Recognition of a Stenotrophomonas sigma-70 family factor by a minibinder

The surface covered by the binder is built from short β-strands, the loops beside them and the beginning of a helix. It presents aromatic and aliphatic side chains alongside exposed backbone groups. It belongs to a sigma-70 family RNA polymerase sigma factor from Stenotrophomonas, and the binder is a helical protein of 66 residues. All structures and changes in binding described here are computed, not measured in the laboratory.

Target sequence: MNVIWSKSVSANRTFFDEVTDVIRLVLSSADVAHADALAVSRQVCRRIKSQFGGSTIYLPTNRSKAGGHASKLGMELLDLVEDELSHQLRQAALLDDLELAAATEDVRQELLARCCSLCIYVPSGQRDAALARALQAHSHLQNNKSRSEIATMLNVSTQAVCKMIRRAEKHLQATNKLKDGEHHKECQV

Starting binder sequence: SKELEERYVENFRQVLSDMYNDGQVDDEESAKDFIRKFLDAPDELTEEQKKRLFKRMLKVAKEIMQ

Computed backbone of the complex, before any changes:
């Protein structure tokens, strides 16, 4: 049961990766093509993010036994996954009604099996959006815009622009340190 | 038990790492607020376990946010 969470130590794996893997597993067993399973999983994760993004959710050990507010929120998450998965499968006509009902139940049960008695975090995408704005500010600086001009362009304070530029520079520096070995001899100065 | 506390610390580590990478927690005070919420959700921890876990989780949060 806990093997999946141990595996996540080696990567920046999120709850969306868990949902995607479960959907792929179940739909592969129903002979749904890999590309279709990924498309469905993207829509399900988009719906989860829309309703629960930025939330922490506790899933109890036994879903039918749990009556607290935390367990209610966890059941709402599982209900949303079932509803959106059912909608996407029906819209794409990938499964007949019996296959569809079985697949949505299997996804619910597999998510429960993997995530019961755990607190999960649903990503909001806030950090990625903030990084994109920071890189935009850095790009303007490279195009000879002043920090004051950039502040006006992005509708933020000049102090915020400075923070954005520092964040962008840290990111770009880290990315340069991760360049592959194609130029490893020539990149070592 | 000791094994239970290790499970909570590992679950907390994963959740806080994800929150930090998502920009939801960025300083010690917000981390402390989350630790309190995290420890209050389960109903199986004693107050002594919560005190020990709080200290451990704060150390983990500081390591993540460095």
């Amino acid at each position: 049961m806990n093997v999946i969470w141990s595996k996540s130590v080696s990567a920046n794996r999120t709850f969306f990766d868990e949902v995607t893997d479960v959907i792929r597993l179940v739909l592969s067993s129903a002979d749904v093509a890999h590309a279709d399973a990924l498309a469905v999983s993207r829509q399900v994760c988009r719906r989860i993010k829309s309703q629960f993004g930025g939330s922490t959710i506790y899933l109890p050990t036994n879903r039918s036994k749990a009556g607290g507010h935390a367990s209610k929120l966890g059941m709402e998450l599982l209900d949303l996954v079932e509803d959106e998965l059912s909608h996407q499968l029906r819209q794409a006509a990938l499964l007949d009604d019996l296959e569809l009902a079985a697949a949505t139940e299997d996804v619910r049960q597999e998510l429960l099996a993997r995530c019961c008695s755990l607190c999960i975090y649903v990503p909001s995408g806030q950090r990625d959006a903030a990084l994109a704005r920071a890189l935009q500010a850095h790009s303007h600086l490279q195009n000879n815009k002043s920090r004051s001009e950039i502040a006006t362009m992005l509708n933020v304070s000049t102090q915020a622009v400075c923070k954005m530029i520092r964040r962008a520079e840290k990111h770009l520096q880290a990315t340069n340190k991760l360049k592959d070995g194609e130029h490893h001899k020539e990149c070592q100065v | 038990s000791k094994e239970l506390e290790e499970r909570y610390v590992e679950n907390f580590r994963q959740v806080l790492s994800d929150m930090y990478n998502d920009g939801q927690v960025d300083d010690e005070e917000s981390a402390k607020d989350f630790i309190r919420k995290f420890l209050d959700a389960p109903d199986e921890l004693t107050e002594e376990q919560k005190k020990r876990l709080f200290k451990r989780m704060l150390k983990v949060a500081k390591e993540i946010m460095q």

In the starting model, the binder's first helix lies along the target segment from Leu118 to Gln126, and its second helix meets target Thr56 and Cys119. Every substitution is made in the binder. Each design is built on and compared with the reference, meaning the best design so far, which at first is the starting sequence.

1. The substitution p.Gln14Leu replaces a first-helix glutamine that rests against target Trp5. The resulting complex is predicted to be less tight than that of the reference, and the change is dropped. Leu14 finds no steady partner. Leucine can pack well against an indole ring, but its branched shape may fit poorly here.

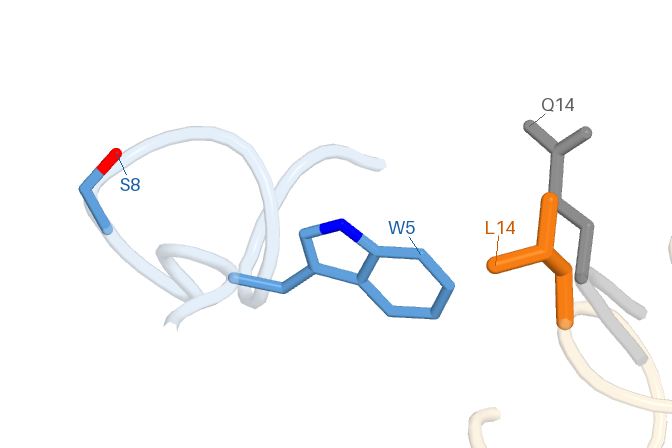
The p.Gln14Leu site near target Trp5 and Ser8, with the old side chain gray, the new one orange and target residues blue, as in all close-ups. Here and below, any dashes link polar atoms that lie close in one sampled model; the discussion ignores those that don't recur across predictions.

2. In the first helix, p.Asp18Asn exchanges a carboxylate for an amide at a residue that packs against target Tyr121. Placed in the reference, it shifts predicted binding favorably, and this design becomes the reference. Asn18 forms a hydrogen bond to the backbone of target Arg13. An amide can donate as well as accept hydrogen bonds and carries no charge to desolvate, either of which may explain the gain.

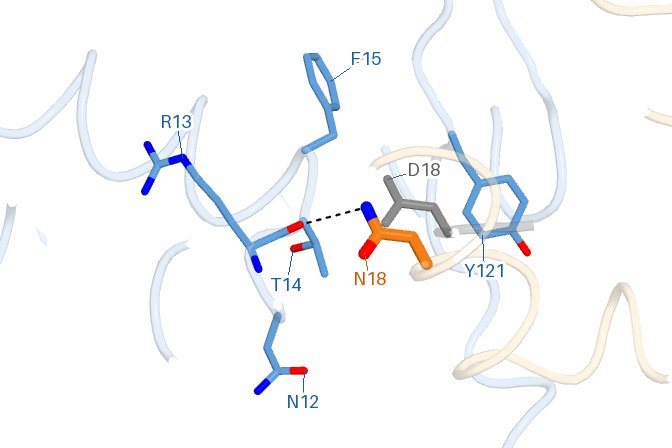
The p.Asp18Asn site with target Asn12, Arg13, Thr14, Phe15 and Tyr121.

3. This design combines p.Asn11Lys and p.Gln24Tyr. Asn11, in the first helix, packs on target Leu118 and Cys119 and hydrogen-bonds to the Cys119 backbone; Gln24, in the following loop, lies on target Tyr121 and bonds to Gln126. Modelled binding moves sharply downward, and neither change is kept. The binder can no longer be placed with confidence. Lysine may be unable to reproduce the short amide's backbone bond, or tyrosine may crowd the loop, but the effects cannot be separated.

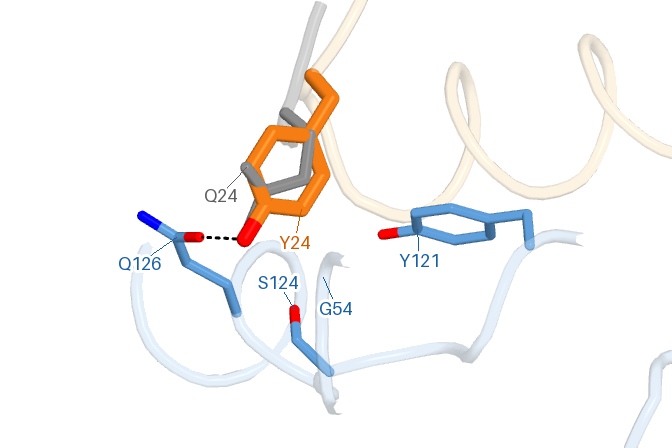
The p.Gln24Tyr site with target Gly54, Tyr121, Ser124 and Gln126.

4. The substitution p.Gln24Lys alters only the loop glutamine that touches target Tyr121 and Gln126. Judged against the reference, the variant's predicted hold is firmer, and it becomes the new reference. Lys24 stays against Tyr121 and reaches the backbone of target Gly54 with a hydrogen bond. Nearby, binder Asn21 gains a bond to target Asn12, and the backbone of binder Gly23 gains one to target Gln126. The benefit may come from how the whole loop settles as much as from the lysine's own bond.

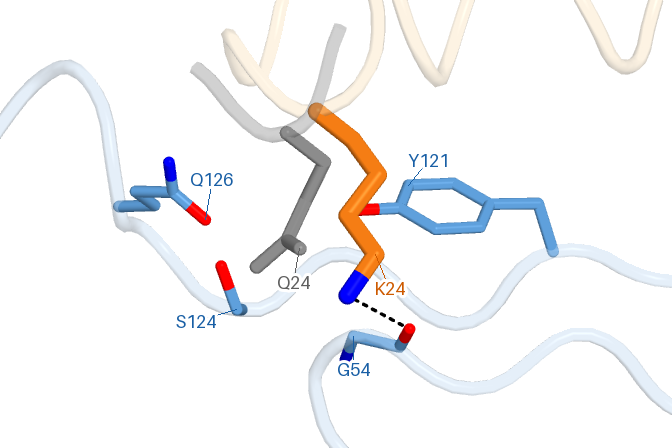
The p.Gln24Lys site with target Gly54, Tyr121, Ser124 and Gln126.

5. With p.Gln14Met, the glutamine lying on target Trp5 gives way to an unbranched, nonpolar residue. The variant is predicted to bind much like the reference, which is retained. Met14 has no steady target contact, while binder Asn18 picks up packing on target Tyr121. Since methionine gives up Trp5 without evident cost, loss of that contact alone seems not to explain the leucine result; side-chain shape or the different background may matter.

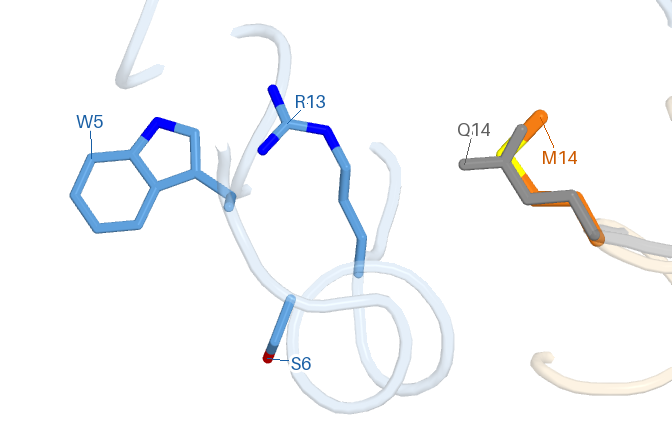
The p.Gln14Met site with target Trp5, Ser6 and Arg13.

6. The substitution p.Lys24Ser shortens the loop residue that spans target Tyr121 and the Gly54 backbone. The complex is computed to be about as tight as that of the reference, and Lys24 stays. Ser24 packs on Tyr121 and hydrogen-bonds to it and to target Gln126. Binder Gly23 loses its bond to Gln126, and binder Asn21 switches from target Asn12 to the Ala11 backbone. One polar network apparently replaces another, so neither a positive charge nor the Gly54 bond seems essential.

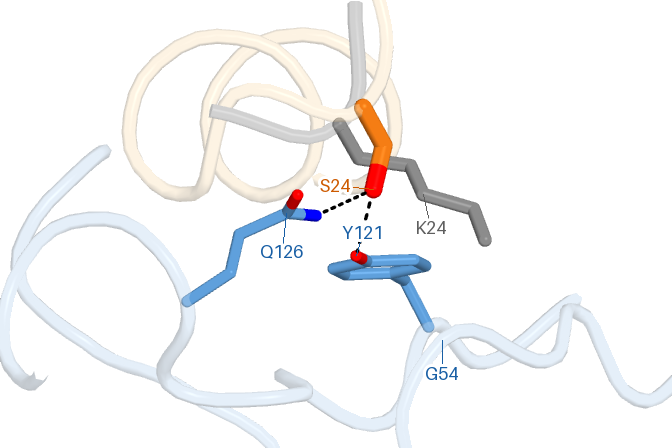
The p.Lys24Ser site with target Gly54, Tyr121 and Gln126.

7. At the end of the first helix, p.Asp22Phe replaces an aspartate that packs against target Tyr121, Pro123 and Ser124. Asp22 hydrogen-bonds to the Tyr121 and Ser124 side chains and the backbone of Ser124, Gly125 and Gln126, while its own backbone pairs with that of target Arg127. The substitution shifts predicted binding very unfavorably and is discarded. Phe22 packs on Tyr121, Pro123 and Arg127 without hydrogen bonding, and binder Tyr20, Asn21 and Gly23 lose their bonds too. A carboxylate suits the backbone NH groups exposed where a helix begins, and a phenyl ring presumably leaves them unsatisfied.

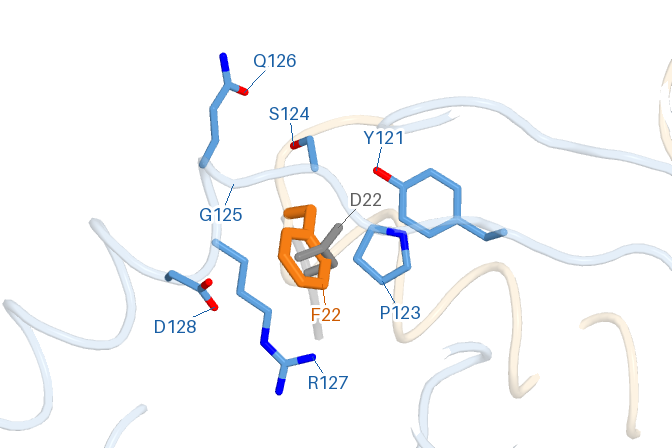
The p.Asp22Phe site with the target segment from Pro123 to Asp128 and nearby Tyr121.

8. Here p.Glu10His accompanies p.Asn18Gln in the first helix. Glu10 has no steady partner, whereas Asn18 bonds to the target Arg13 backbone and packs on target Thr14. Per the model, binding moves downward, and the reference stands. His10 also lacks a partner. Gln18 keeps the Arg13 bond but lies against Tyr121 in place of Thr14. Binder Asp22 loses its packing on target Pro123, and the Asn21 and Gly23 bonds disappear. The longer amide may nudge the helix end, although a contribution from histidine cannot be excluded.

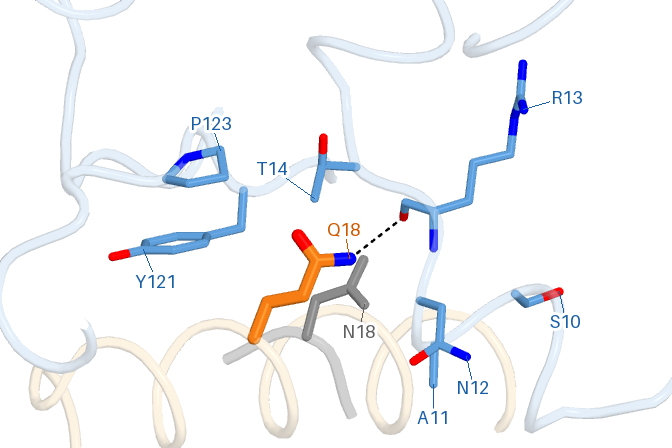
The p.Asn18Gln site with target Asn12, Arg13, Thr14, Tyr121 and Pro123.

9. The pair p.Lys24Gln and p.Val25Ile changes adjacent loop residues, the lysine touching target Gly54 and Tyr121 and the valine making no steady contact. The variant's predicted hold is looser, and it is set aside. Gln24 resumes its contacts with target Tyr121 and Gln126, while Ile25 stays uninvolved. The Asn21 and Gly23 bonds that arrived with lysine are lost, as is the packing of binder Asn18 on target Thr14. This is consistent with undoing design 4, though the isoleucine is not tested alone.

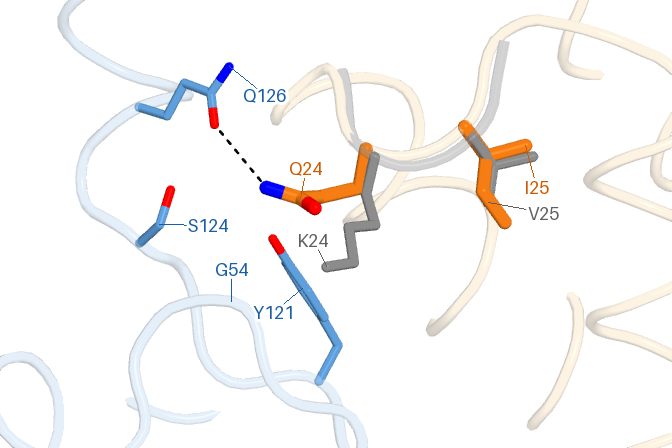
The p.Lys24Gln and p.Val25Ile sites with target Gly54, Tyr121, Ser124 and Gln126, the old binder laid onto the new pose.

10. Early in the first helix, p.Arg7Lys replaces a basic residue that has no steady target contact. The variant is essentially no different in predicted binding and is not adopted. Lys7 only grazes target Ser117, and binder Asn21 loses its bond to target Asn12. Exchanging one flexible cation for another probably changes little, and the Asn21 bond appears dispensable.

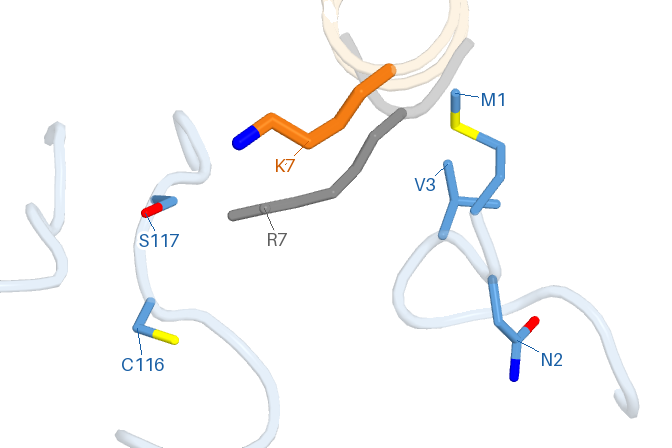
The p.Arg7Lys site with target Asn2, Val3, Cys116 and Ser117.

11. This design joins p.Arg7Lys with p.Glu10Gln, about a helical turn apart, where neither old residue steadily touches the target. The complex is predicted to be about as tight as that of the reference, which remains in place. Both new side chains pack on target Trp5, and binder Gln14 bonds to the target Arg13 backbone, while the Asn21 and Gly23 bonds are lost. The gains may offset the losses, or contacts around Trp5 may simply contribute little.

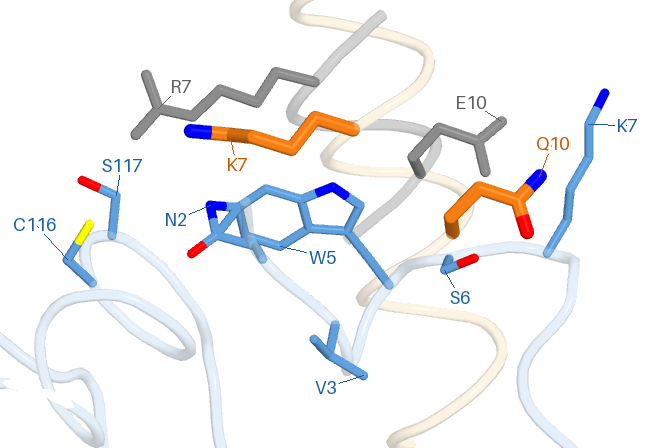
The p.Arg7Lys and p.Glu10Gln sites with target Val3, Trp5, Ser6, Cys116 and Ser117.

12. The substitution p.Glu10Leu makes the unpartnered glutamate position nonpolar. It leaves computed binding roughly where it was and is not carried forward. Leu10 just brushes target Ser6, binder Gln14 packs on target Val9, and the Asn21 bond to target Asn12 is lost. The leucine probably buries too little surface to matter.

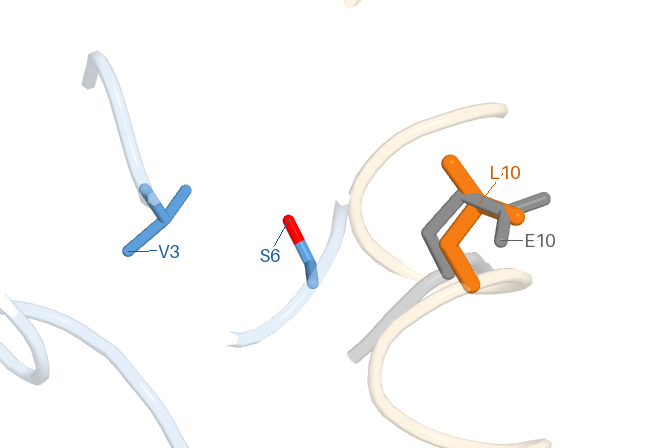
The p.Glu10Leu site with target Val3 and Ser6.

13. The substitutions p.Met19Arg and p.Phe38Tyr add polarity to both helices. Met19 packs on target Thr56 and Tyr121, and Phe38 on target Cys119. Modelled binding moves steeply downward, and both are rejected. Arg19 bonds to Thr56 and still touches Tyr121, and Tyr38 remains on Cys119, but the binder shifts position. New contacts form at binder residues 14, 18 and 24, while binder Asn11 loses packing on Cys119, Asn18 leaves target Thr14, and the Asn21 bond breaks. Burying a charge or a hydroxyl in this largely nonpolar contact is a plausible cost, and either could be responsible.

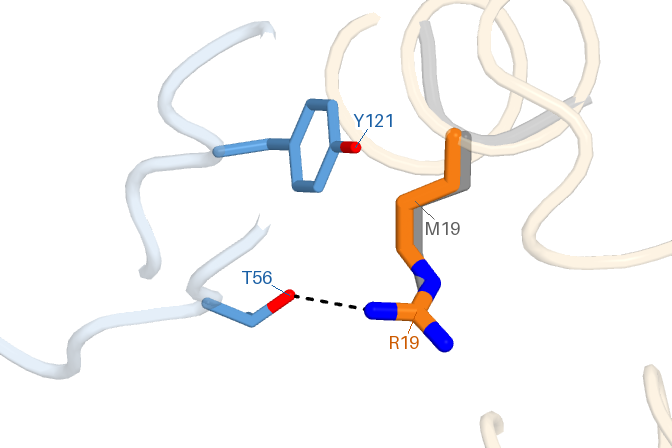
The p.Met19Arg site with target Thr56 and Tyr121, the old binder laid onto the new pose.

14. In the second helix, p.Phe34Asn replaces a ring that rests on target Thr56 with a small amide. The predicted hold is looser than that of the reference, so Phe34 stays. Asn34 makes no steady contact, binder Met19 also comes away from Thr56, and the Asn21 bond is lost. The phenylalanine may both cover the threonine and hold the methionine against it.

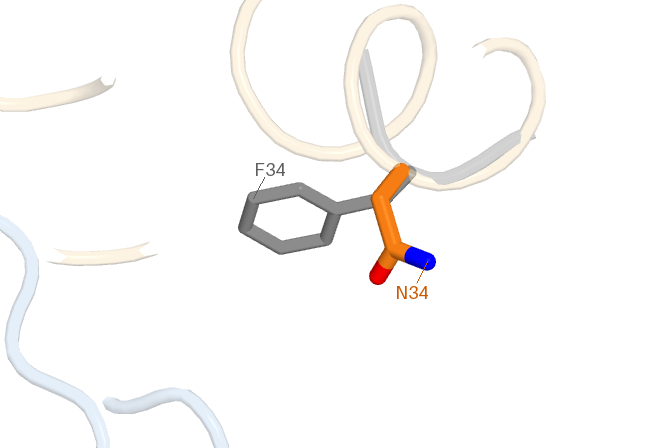
The p.Phe34Asn site, the old binder laid onto the new pose, with no target residue close enough to be drawn.

15. The substitution p.Asp22Thr puts a small, neutral, polar residue in place of the aspartate bonded to target Tyr121 and Ser124 through Arg127. The variant is predicted to be a far weaker binder and is discarded. The model gives no dependable placement, so no new contacts can be assigned. Threonine is not bulky, which suggests that the site needs the carboxylate's charge and geometry rather than merely a compact polar group.

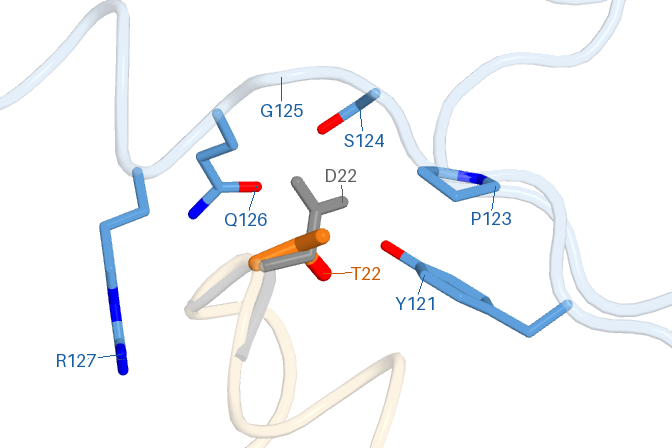
The p.Asp22Thr site with target Tyr121 and Pro123 through Arg127, the variant laid onto the earlier design's pose.

16. This design combines p.Arg7Phe and p.Tyr8Gln in the first helix. Arg7 has no steady partner, and Tyr8 makes only glancing contact with target Tyr58. The complex is predicted to be tighter, and the design becomes the reference. Phe7 packs on target Ser117 and Leu118, while Gln8 makes no steady contact. The ring plausibly extends nonpolar packing along the strand in a way that arginine and lysine do not, but removal of the tyrosine may also contribute.

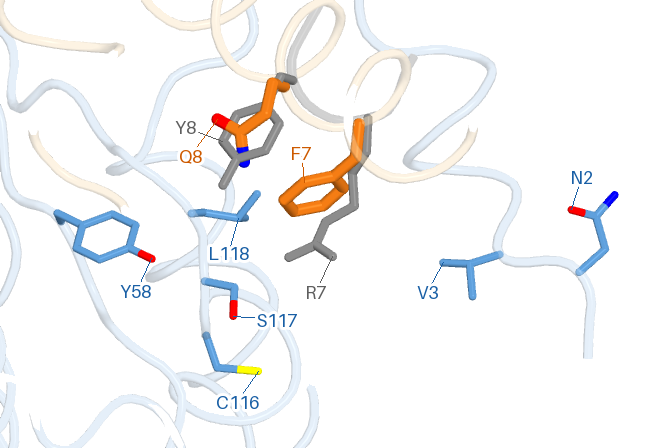
The p.Arg7Phe and p.Tyr8Gln sites with target Val3, Tyr58, Cys116, Ser117 and Leu118.

17. The substitution p.Gln14Met is now made in a background where Gln14 only skims target Arg13. It leaves predicted binding about where it was, and the glutamine is retained. Met14 packs on target Trp5 and Ser6, and binder Asn21 bonds to the target Ala11 backbone. Methionine is thus neutral in the models whether or not it reaches Trp5, suggesting that this contact is of little value.

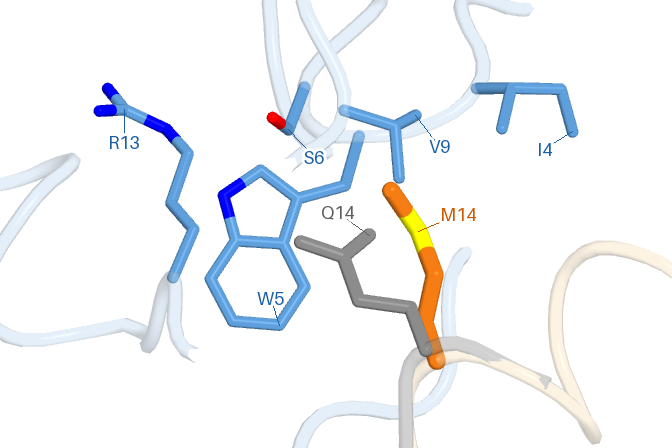
The p.Gln14Met site with target Ile4, Trp5, Ser6, Val9 and Arg13.

18. With p.Asp22Tyr, a phenol replaces the carboxylate that engages target Tyr121 and the turn around Ser124. Per the model, binding falls a long way, and the reference is unchanged. Tyr22 packs on target Thr14, Pro123 and Arg127 and bonds to Arg127. The binder shifts: the backbone of its Tyr20 trades target Arg127 for Arg167, and that of its Ile64 bonds to target Lys170. These scattered contacts apparently cannot replace the aspartate's network, which phenylalanine and threonine also fail to reproduce.

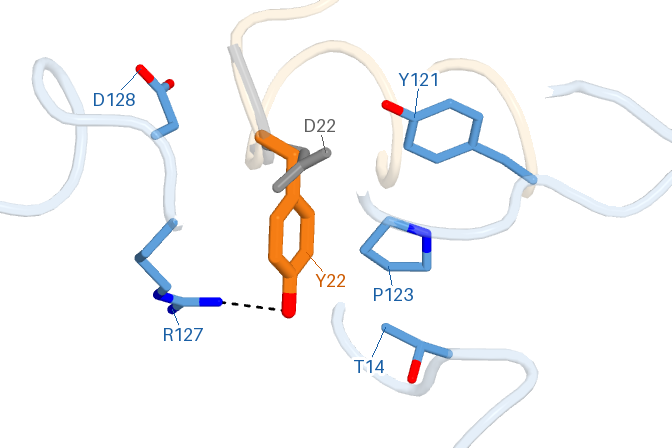
The p.Asp22Tyr site with target Thr14, Tyr121, Pro123, Arg127 and Asp128, the old binder laid onto the new pose.

The best design overall is design 16, carrying p.Arg7Phe, p.Tyr8Gln, p.Asp18Asn and p.Gln24Lys. It is predicted to bind far better than the starting design, and its interface is modelled with confidence.

Final binder sequence: SKELEEFQVENFRQVLSNMYNDGKVDDEESAKDFIRKFLDAPDELTEEQKKRLFKRMLKVAKEIMQ

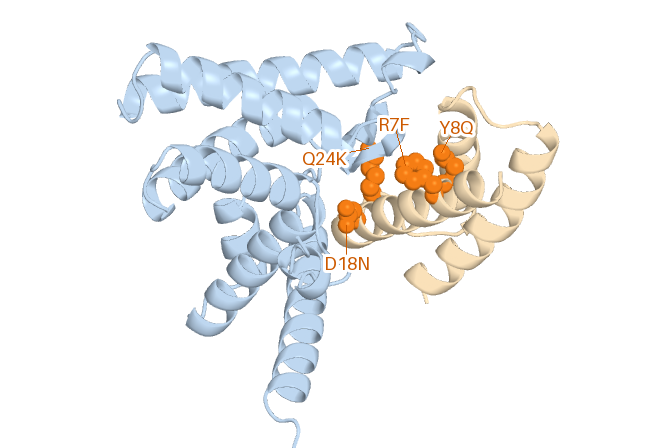
The whole final complex, with the target pale blue, the binder pale orange and the side chains that differ from the start shown as orange spheres.

Above all, the predictions favor aspartate at binder position 22, bonded to target Tyr121 and the turn from Ser124 to Gln126. Around it they favor asparagine at 18, facing the target Arg13 backbone, and lysine or serine at 24, against target Tyr121. They favor nonpolar cover for the strands: binder Phe34 and Met19 on target Thr56, and binder Phe38 and the unvaried Val15 on target Cys119. Binder Asn11, bonded to the Cys119 backbone, is best retained, and Phe7 on target Ser117 and Leu118 is favored together with Gln8. The evidence at positions 7, 8, 11, 19 and 38 rests on paired substitutions.

The predictions argue against aromatic residues or threonine at 22, a small polar residue at 34, leucine at 14, and the pairings of Arg19 with Tyr38, Lys11 with Tyr24, and His10 with Gln18. Added contacts from binder positions 10 and 14 around target Trp5 bring no predicted gain.